The target is the transcriptional regulator MraZ from Alphaproteobacteria.

Target sequence: MLFTGTHIHKLDRKGRVSVPKRFRAALEEDGFAGIYVYESPKEPTVEGCSESHMERVAASLDDLEMFSDEAEDLADTILGASHALPFDGEGRIILPPELIEYAGITDQVAFVGRGRTFRIWNPDTFAERKTASRTRVVNRGSTLKLKPAAASAARRSSTPSNSDVETPEDEA

Starting minibinder sequence: SFFRYFSEAQLRYYEQLEQDLIRDAERAGNRDGDNGDDDRDDARDDRSSAEAIREFLRALRAA

Predicted starting complex, target first:
């Protein structure tokens, strides 16, 4: 399940908003036709995810020390204050007013994919944060390191190799 | 089921949301459909939302 891209949608007076079609397709395959949401502890935005992701969060919290302050704070914030927002027949959800207020959302939202999860932003706030994030990546010289291609190597064994034809020894 | 983590306050929120949507759909439908496709669209939208919440509540209570 992979959420990517930025999708700007209108929010109506009831807090109703259409969820991007690609996001809905991924979420419905997960077993709950809807999204789970909670206030981001890091940014003035709403975290969005699938039911299976929420179960993974709960399992990960069980792996932390039971009396850790961090685990207690995360459990209260994420598990205790999360909302399940079901899709209606048109693929829309209703954002709770407290989340709209927390994220400073007015009449539009930005659904922003982040891989296994996504966020629901005020579009202007996201534009500001996107600029700052881009500057940090450039200044840090950060490099994404991809995981080893072990699975791709396995698939290469089923693909005829042309390397012997195209790689004479004078490449040495 | 992940529904086991839901509080009674969250349950009451969804119950109230369903009732508010039903009420709003009735008010929109009663505002004279001749004056606008907008009133019919609003009523249809609110009924659709209410149905989704009702189905969710049914699943939540069954869990």
């Amino acid at each position: 399940m992979l959420f990517t891209g930025t999708h700007i949608h209108k929010l109506d007076r009831k807090g109703r908003v259409s969820v991007p079609k690609r996001f809905r397709a991924a979420l419905e395959e997960d077993g709950f036709a809807g999204i789970y949401v909670y206030e981001s502890p890091k940014e003035p935005t709403v975290e969005g995810c699938s039911e299976s992701h929420m179960e993974r969060v709960a399992a990960s919290l069980d792996d932390l020390e039971m009396f850790s302050d961090e685990a207690e704070d995360l459990a209260d914030t994420i598990l205790g204050a999360s909302h399940a927002l079901p899709f209606d027949g048109e693929g829309r959800i209703i954002l709770p007013p407290e989340l709209i207020e927390y994220a400073g959302i007015t009449d539009q939202v930005a659904f922003v994919g982040r891989g296994r999860t996504f966020r629901i932003w005020n579009p202007d706030t996201f534009a500001e944060r996107k600029t700052a994030s881009r500057t940090r990546v450039v200044n840090r010289g950060s490099t994404l390191k991809l995981k080893p291609a072990a699975a791709s190597a396995a698939r290469r064994s089923s693909t005829p190799s042309n390397s012997d034809v195209e790689t004479p020894e004078d490449e040495a | 089921s992940f529904f086991r983590y839901f509080s009674e306050a969250q349950l009451r929120y969804y119950e109230q949301l369903e009732q508010d949507l039903i009420r709003d759909a009735e008010r929109a439908g009663n505002r004279d459909g001749d004056n606008g496709d907008d009133d019919r669209d609003d009523a249809r939208d609110d009924r659709s939302s209410a149905e989704a919440i009702r189905e969710f509540l049914r699943a939540l209570r069954a869990a």

Every structure here, and every gain, loss or tie in binding, is estimated by computation rather than measured.

Can the p.Asp34Gln variant out-bind the starting binder, our initial working design?

Prediction: No, it ties. Binder position 34 lies in a loop and makes no lasting target contact with either side chain, so its charge probably matters little. A hydrogen bond appears between the backbone of binder Phe2 and target Glu51, but the replacement is not kept.

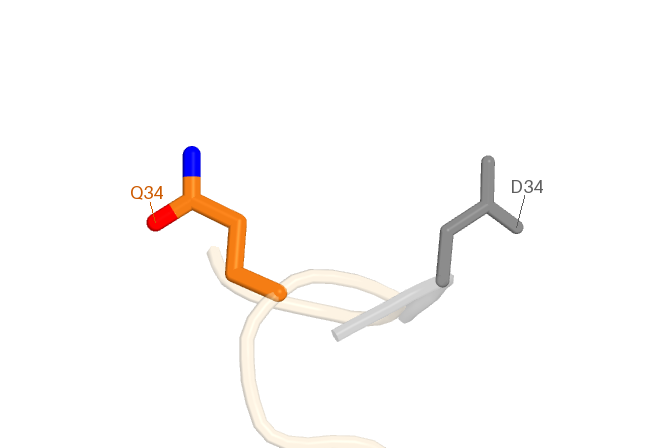
The p.Asp34Gln site with the old binder laid onto the new pose, old side chain gray and new orange; target residues, blue in close-ups, are too distant to appear. Here and below, any dashes link polar atoms that lie close in one sampled model; a bond that most other predictions lack is treated as absent in the text.

Which tag fits the p.Tyr13Asp + p.Ser49Lys + p.Ile53Val variant: better, worse or tie?

Prediction: Worse, by a wide margin. In the working design, Tyr13 of helix 1 rests on target Pro96, while in helix 2 Ser49 hydrogen-bonds to target Arg16 and Ile53 meets target Pro86. The variant cannot be placed reliably and is dropped. Lost nonpolar surface or a lysine beside an arginine could each contribute.

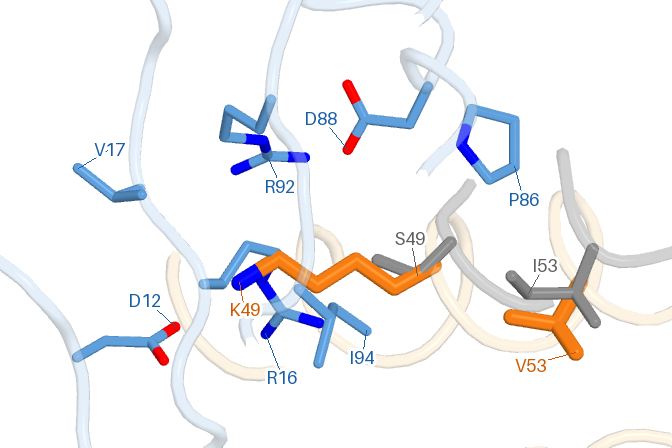
The p.Ser49Lys + p.Ile53Val replacements laid onto the earlier pose, with target residues including Arg16, Pro86 and Asp88.

How does p.Phe3Leu look for binding?

Prediction: Unremarkable, with binding about unchanged. In the binder's N-terminal loop, either side chain only grazes target Tyr36 and Glu51, which suggests the ring contributes little in this design. Phe3 stays.

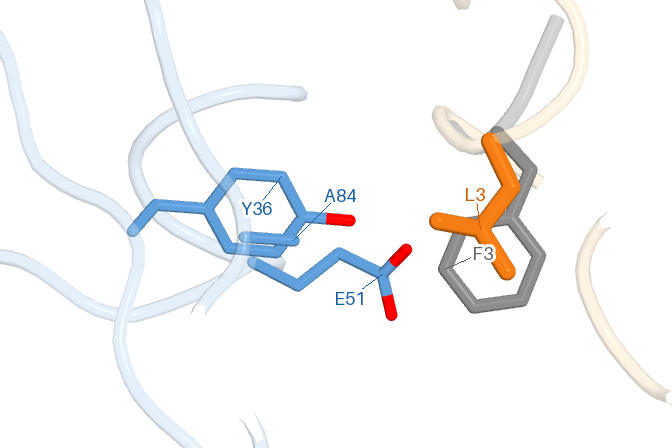
The p.Phe3Leu site with target Tyr36, Glu51 and Ala84.

Is p.Phe3Tyr + p.Tyr5Val + p.Phe56Ile likely to harm binding?

Prediction: Yes, severely. Binder Tyr5 normally lies against target Ala58, and binder Phe56 covers target Phe32, Ala84 and Pro86. Shorter, branched side chains may fit these surfaces poorly, but no trustworthy complex emerges and the replacements cannot be judged separately. None is kept.

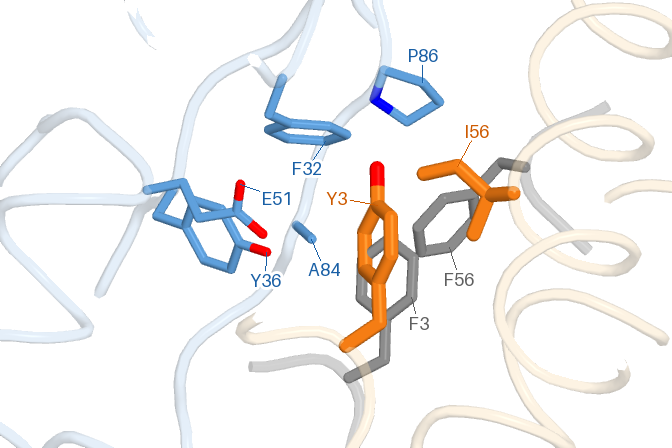
The p.Phe3Tyr + p.Phe56Ile sites with target Phe32, Tyr36, Glu51, Ala84 and Pro86.

What is the expected affinity change for the p.Leu21Asp variant?

Prediction: A large decrease. Leu21, in binder helix 1, makes a hydrophobic contact with target Ile94, and with aspartate there the binder has no dependable placement. The likely cause is that a carboxylate beside isoleucine gives up water without gaining a polar partner. Leu21 stays.

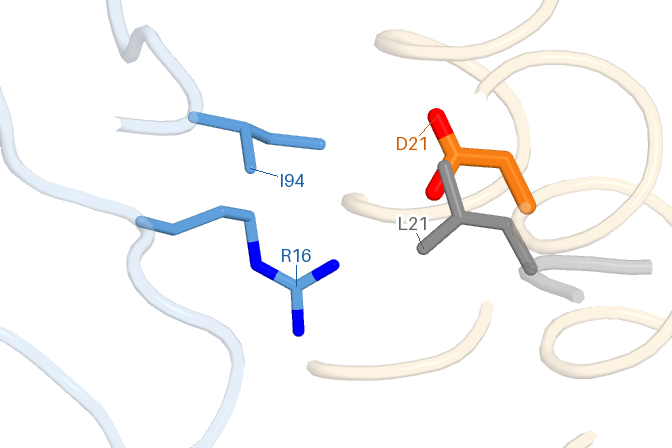
The p.Leu21Asp site with target Arg16 and Ile94.

Is binding gained or reduced with p.Ala52Leu?

Prediction: Reduced. Ala52, in binder helix 2, sits against target Asp88, and leucine also reaches target Pro86 and Phe87. Elsewhere, binder Tyr13 picks up target His83. However, binder Leu21 leaves target Ile94, binder Ser48 loses its hydrogen bond to the target Gly89 backbone, and binder Asp45 stops packing against target Arg92 and nears the like-charged target Glu90. The added bulk seems to disturb the wider fit, so Ala52 stays.

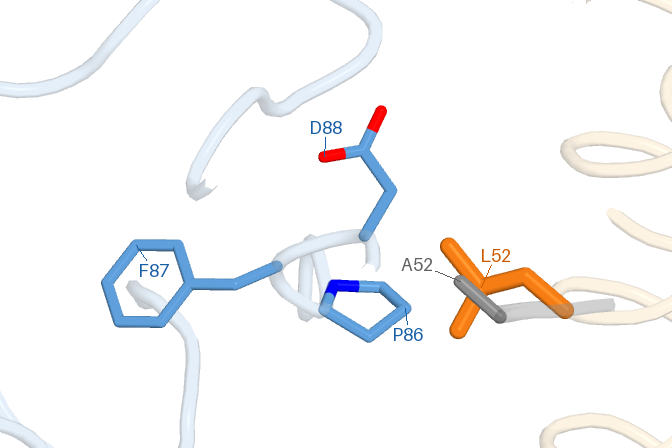
The p.Ala52Leu site with target Pro86, Phe87 and Asp88.

Can the p.Phe2Trp + p.Ala52Leu + p.Ile53Phe variant out-bind the working design?

Prediction: No, it falls far short. Binder Phe2 ordinarily nestles among target Tyr36, Glu51, Met54, Glu55 and Leu79, while binder Ala52 and Ile53 meet target Asp88 and Pro86, respectively. Enlarging all three leaves no credible bound arrangement, perhaps through crowding. Leucine at 52 is unfavorable alone, but the shares of the other two are unknown. All are discarded.

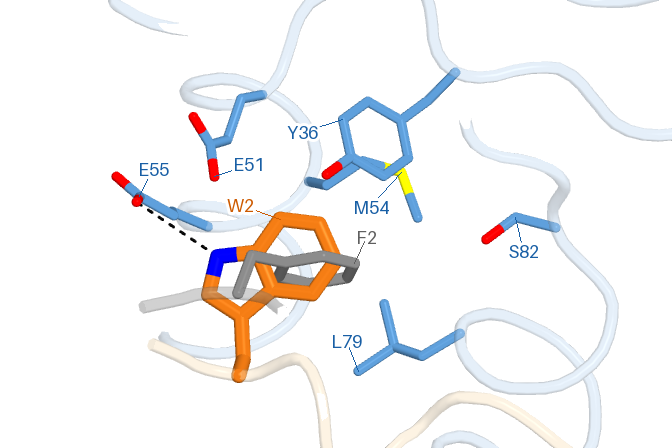
The p.Phe2Trp site with target Tyr36, Glu51, Met54, Glu55, Leu79 and Ser82.

Should the p.Ser49Arg variant be tagged better, worse or tie?

Prediction: Much worse. The small hydroxyl of binder Ser49 hydrogen-bonds to target Arg16. Arginine would bring bulk and a second positive charge to that spot, a plausible reason why the binder's position becomes uncertain. Ser49 stays.

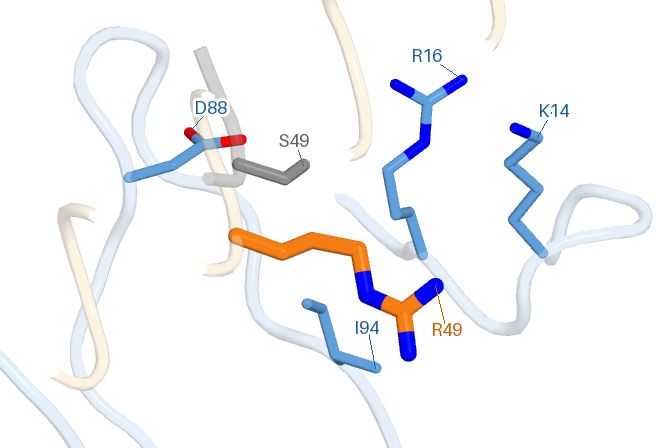
The p.Ser49Arg site with target Lys14, Arg16, Asp88 and Ile94.

How does p.Ser1Arg + p.Gln10Leu + p.Ile53Val look for binding?

Prediction: Poor; binding deteriorates. At the binder's tip, Ser1 only skims target Glu51 and Glu55, whereas Arg1 hydrogen-bonds to the target Gly31 backbone. In helix 1, Leu10 cannot reproduce the hydrogen bond from Gln10 to the target Ser82 backbone. Binder Val53 loses touch with target Pro86, and binder Asp45 no longer leans on target Arg92. These losses appear to outweigh the gains, and the working design stands.

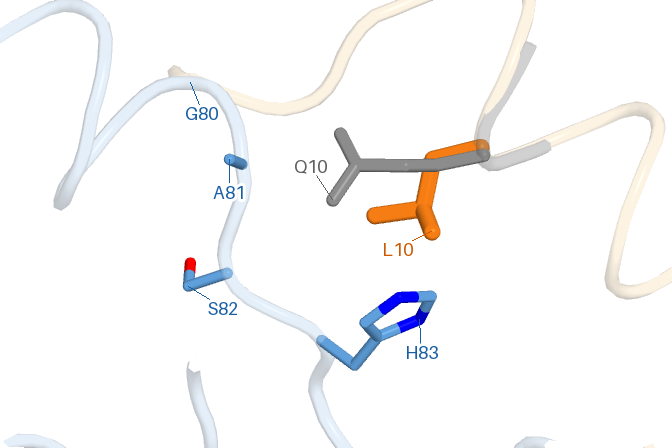
The p.Gln10Leu site with target Gly80, Ala81, Ser82 and His83.

Is p.Phe56Leu likely to be harmful to binding?

Prediction: No, likely beneficial. Leucine in binder helix 2 covers the same nonpolar target patch of Phe32, Ala84 and Pro86. In addition, binder Ala52 reaches target Pro86, binder Tyr13 meets target His83, and the binder Phe2 backbone hydrogen-bonds to target Glu51. A smaller hydrophobic side chain may let the binder settle more closely. The working design now carries Leu56.

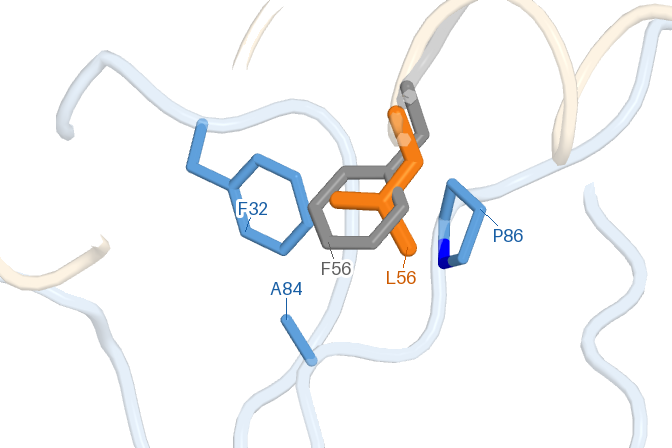
The p.Phe56Leu site with target Phe32, Ala84 and Pro86.

What affinity change is expected for the p.Leu11Phe variant?

Prediction: None to speak of. Neither side chain at this position in binder helix 1 engages the target consistently, so the ring presumably has nothing to add. Leu11 stays.

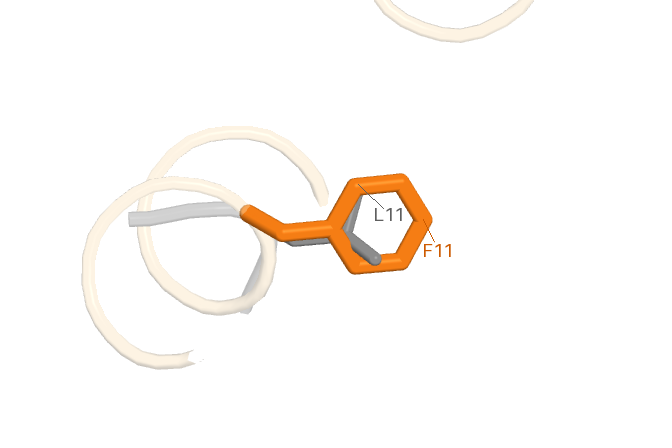
The p.Leu11Phe site, with no target residue near enough to draw.

Is binding gained or reduced with p.Phe6Met + p.Leu11Phe + p.Ala52Gly?

Prediction: Reduced. Phe6, in the binder's N-terminal loop, presses against target Tyr36, His83 and Ala84, while methionine merely brushes that alanine. Binder Ala52 rests on target Pro86 and Asp88, where glycine offers only glancing contact and may also loosen the helix. The salt bridge from binder Arg4 to target Glu55 disappears too. Since p.Leu11Phe is neutral alone, suspicion falls on the other two replacements. None is kept.

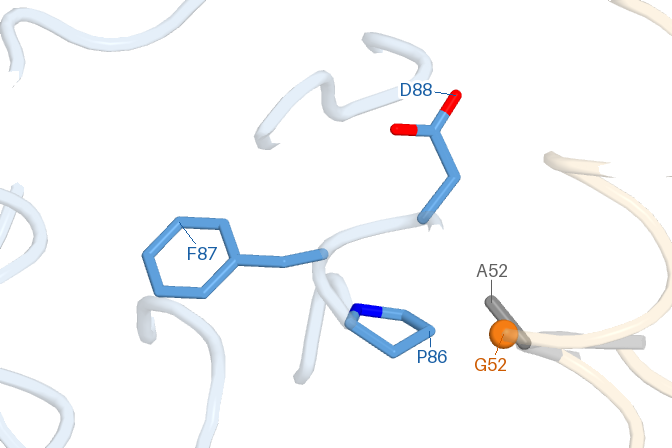
The p.Ala52Gly site with target Pro86, Phe87 and Asp88.

Can the p.Tyr14Ile + p.Leu21Gln + p.Asp45Glu variant out-bind the working design?

Prediction: No, it trails by a long way. In the working design, Tyr14 hydrogen-bonds to the target Ala84 backbone, Leu21 contacts target Ile94, and Asp45 forms a salt bridge with target Arg92. Isoleucine's side chain cannot hydrogen-bond, glutamine makes a nonpolar contact polar, and glutamate extends the charge farther. Any of these could matter, but there is no reliable complex to inspect. The variant is set aside.

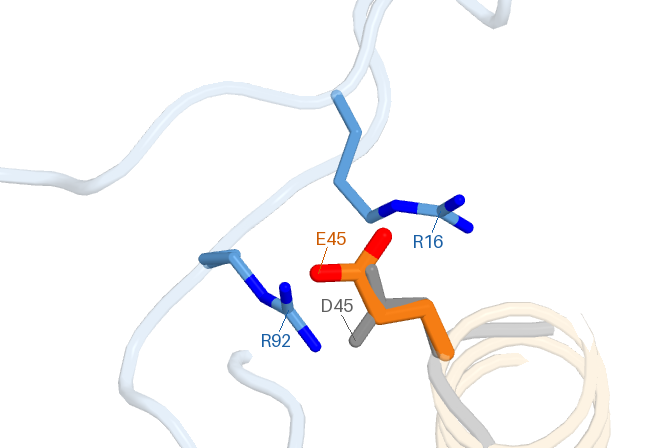
The p.Asp45Glu replacement laid onto the earlier pose, with target Arg16 and Arg92.

Better, worse or tie: which describes the p.Arg4Lys + p.Phe6Leu + p.Leu56Ala variant?

Prediction: Far worse. Binder Lys4 does not keep arginine's salt bridge to target Glu55, and binder Leu6 holds none of phenylalanine's contacts. Binder Ala56 retains target Pro86 but gives up target Phe32 and Ala84, while binder Phe2 pulls away from target Glu51 and Glu55. Together, the smaller side chains probably leave this region underfilled. The working design is unchanged.

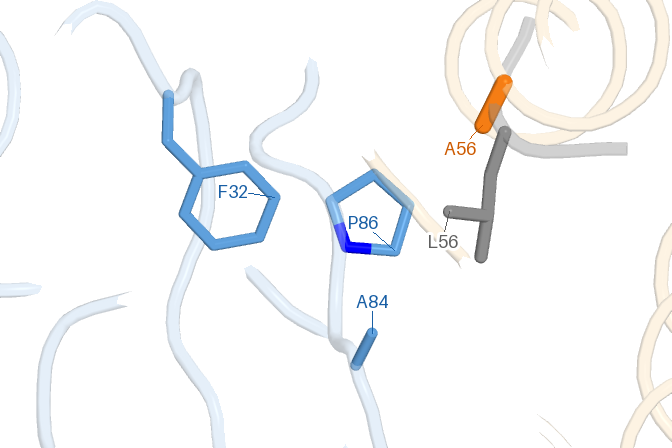
The p.Leu56Ala site with target Phe32, Ala84 and Pro86.

How does p.Gly29Ala look for binding?

Prediction: Unremarkable; binding stays about level. Alanine generally suits a helix better than glycine, but neither makes a persistent target contact at this position in binder helix 1. Gly29 stays.

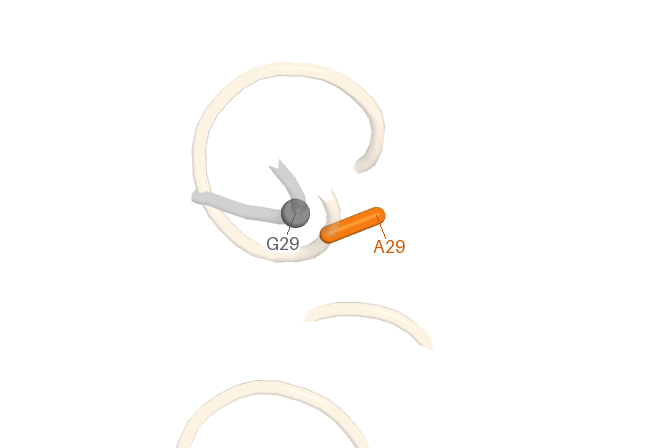
The p.Gly29Ala site, with no target residue close enough to show.

Is p.Tyr14Arg + p.Asp45Ala + p.Ser48Glu likely to harm binding?

Prediction: Yes, likely harmful. Binder Arg14 preserves the hydrogen bond to the target Ala84 backbone, but binder Ala45 forfeits the salt bridge and packing with target Arg92. Binder Glu48 bridges to that arginine instead, giving up serine's bond to the target Gly89 backbone and sitting near acidic target Asp88 and Glu90. Binder Arg4, Tyr13 and Ile53 also lose contacts. The relocated salt bridge seems insufficient compensation, and the variant is dropped.

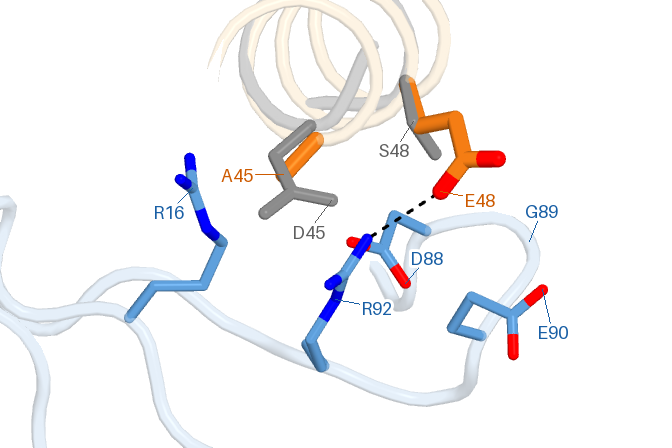
The p.Asp45Ala + p.Ser48Glu sites with target Arg16, Asp88, Gly89, Glu90 and Arg92.

What is the expected affinity change for the p.Gln10Glu + p.Tyr14His + p.Arg40Ala variant?

Prediction: An increase. Where binder Gln10 hydrogen-bonds to the target Ser82 backbone, Glu10 lies against target His83 and hydrogen-bonds both to it and to the target Ala84 backbone. Binder His14 keeps tyrosine's bond to that same alanine, and binder position 40 has no stable target contact before or after. The Glu10 contacts offer a plausible explanation, though no variant isolates them. All three replacements enter the working design.

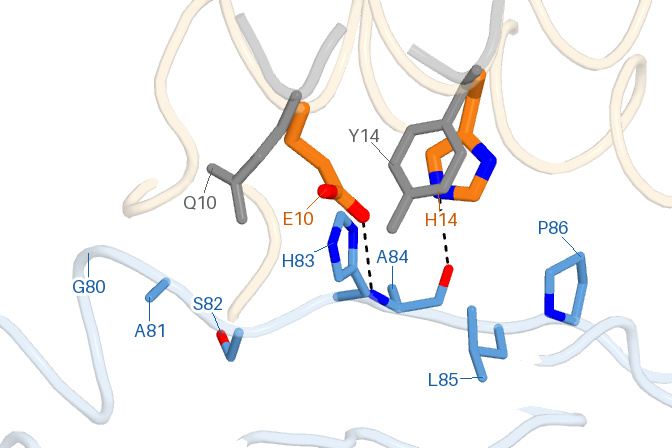
The p.Gln10Glu + p.Tyr14His sites along the target stretch from Gly80 to Pro86.

Is binding gained or reduced with p.Ser48Asp?

Prediction: Neither; it is essentially unchanged. In the current working design, Ser48 only lightly meets target Asp88, Gly89 and Arg92. Aspartate forms a salt bridge with that arginine but lies near the negative target Glu90, and binder Asp42 loses its salt bridge to target Arg13. The effects may cancel. Ser48 stays.

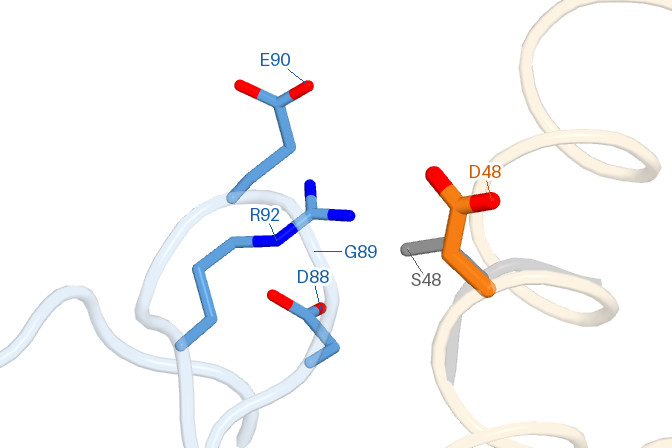
The p.Ser48Asp site with target Asp88, Gly89, Glu90 and Arg92.

Can the p.Ala59Glu variant out-bind the working design?

Prediction: No, it ties. Position 59 in binder helix 2 has no regular target partner as either residue, so the added charge probably just meets solvent. Ala59 stays.

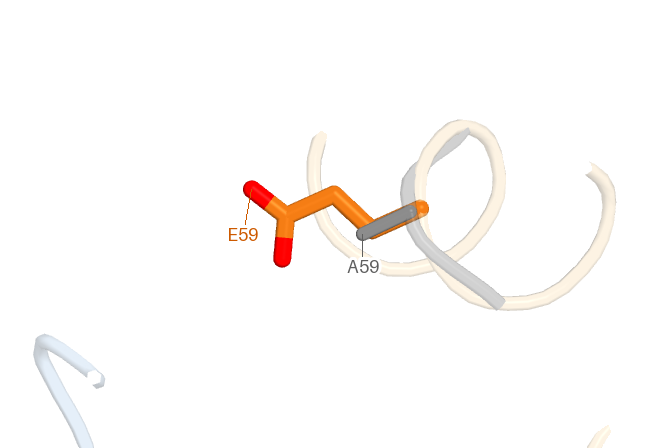
The p.Ala59Glu site, with no target residue within drawing range.

The best design overall carries p.Gln10Glu + p.Tyr14His + p.Arg40Ala + p.Phe56Leu. It is predicted to bind far better than the starting binder, with a confidently modelled interface.

Final sequence: SFFRYFSEAELRYHEQLEQDLIRDAERAGNRDGDNGDDDADDARDDRSSAEAIRELLRALRAA

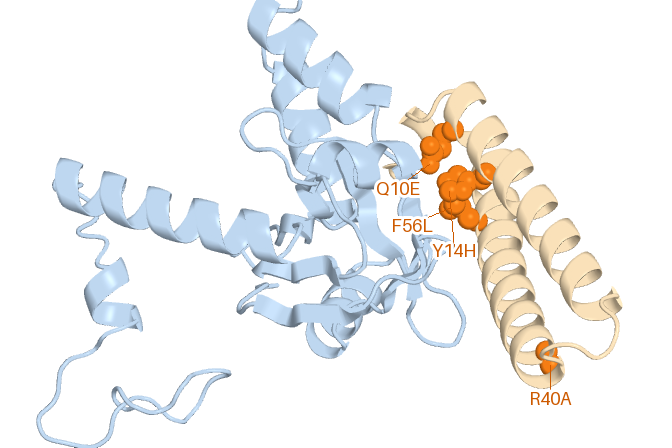
The whole final complex, with the target pale blue, the binder pale orange and the side chains that differ from the start as orange spheres.

The predictions favor a binder that meets MraZ with well-sized hydrophobic side chains. In the N-terminal loop, these are aromatic: Phe2 against target Tyr36, Met54 and Leu79, Tyr5 against target Ala58, and Phe6 against target Tyr36 and Ala84. The binder's helices supply Tyr13 for target His83 and Pro96, Leu21 for target Ile94, and Ala52, Ile53 and Leu56 around target Pro86. Single replacements support leucine over phenylalanine at 56, alanine over leucine at 52, and leucine over aspartate at 21.

The favored polar arrangement has binder Glu10 and His14 hydrogen-bonding along the target strand at His83 and Ala84, and a small Ser49 beside target Arg16. Binder Asp24, Asp42, Asp45 and Asp46 complement the basic target residues Arg13, Lys14, Arg16 and Arg92, while binder Arg4 pairs with target Glu55.

On the binder, the predictions argue against a negative charge at 21, a long positive side chain at 49 and extra bulk at 52. From combined replacements only, they also discourage trimming positions 6 and 53, cutting 56 down to alanine, or removing the acid at 45. An acid at 48 brings no expected gain, nor do the single replacements tried away from the interface.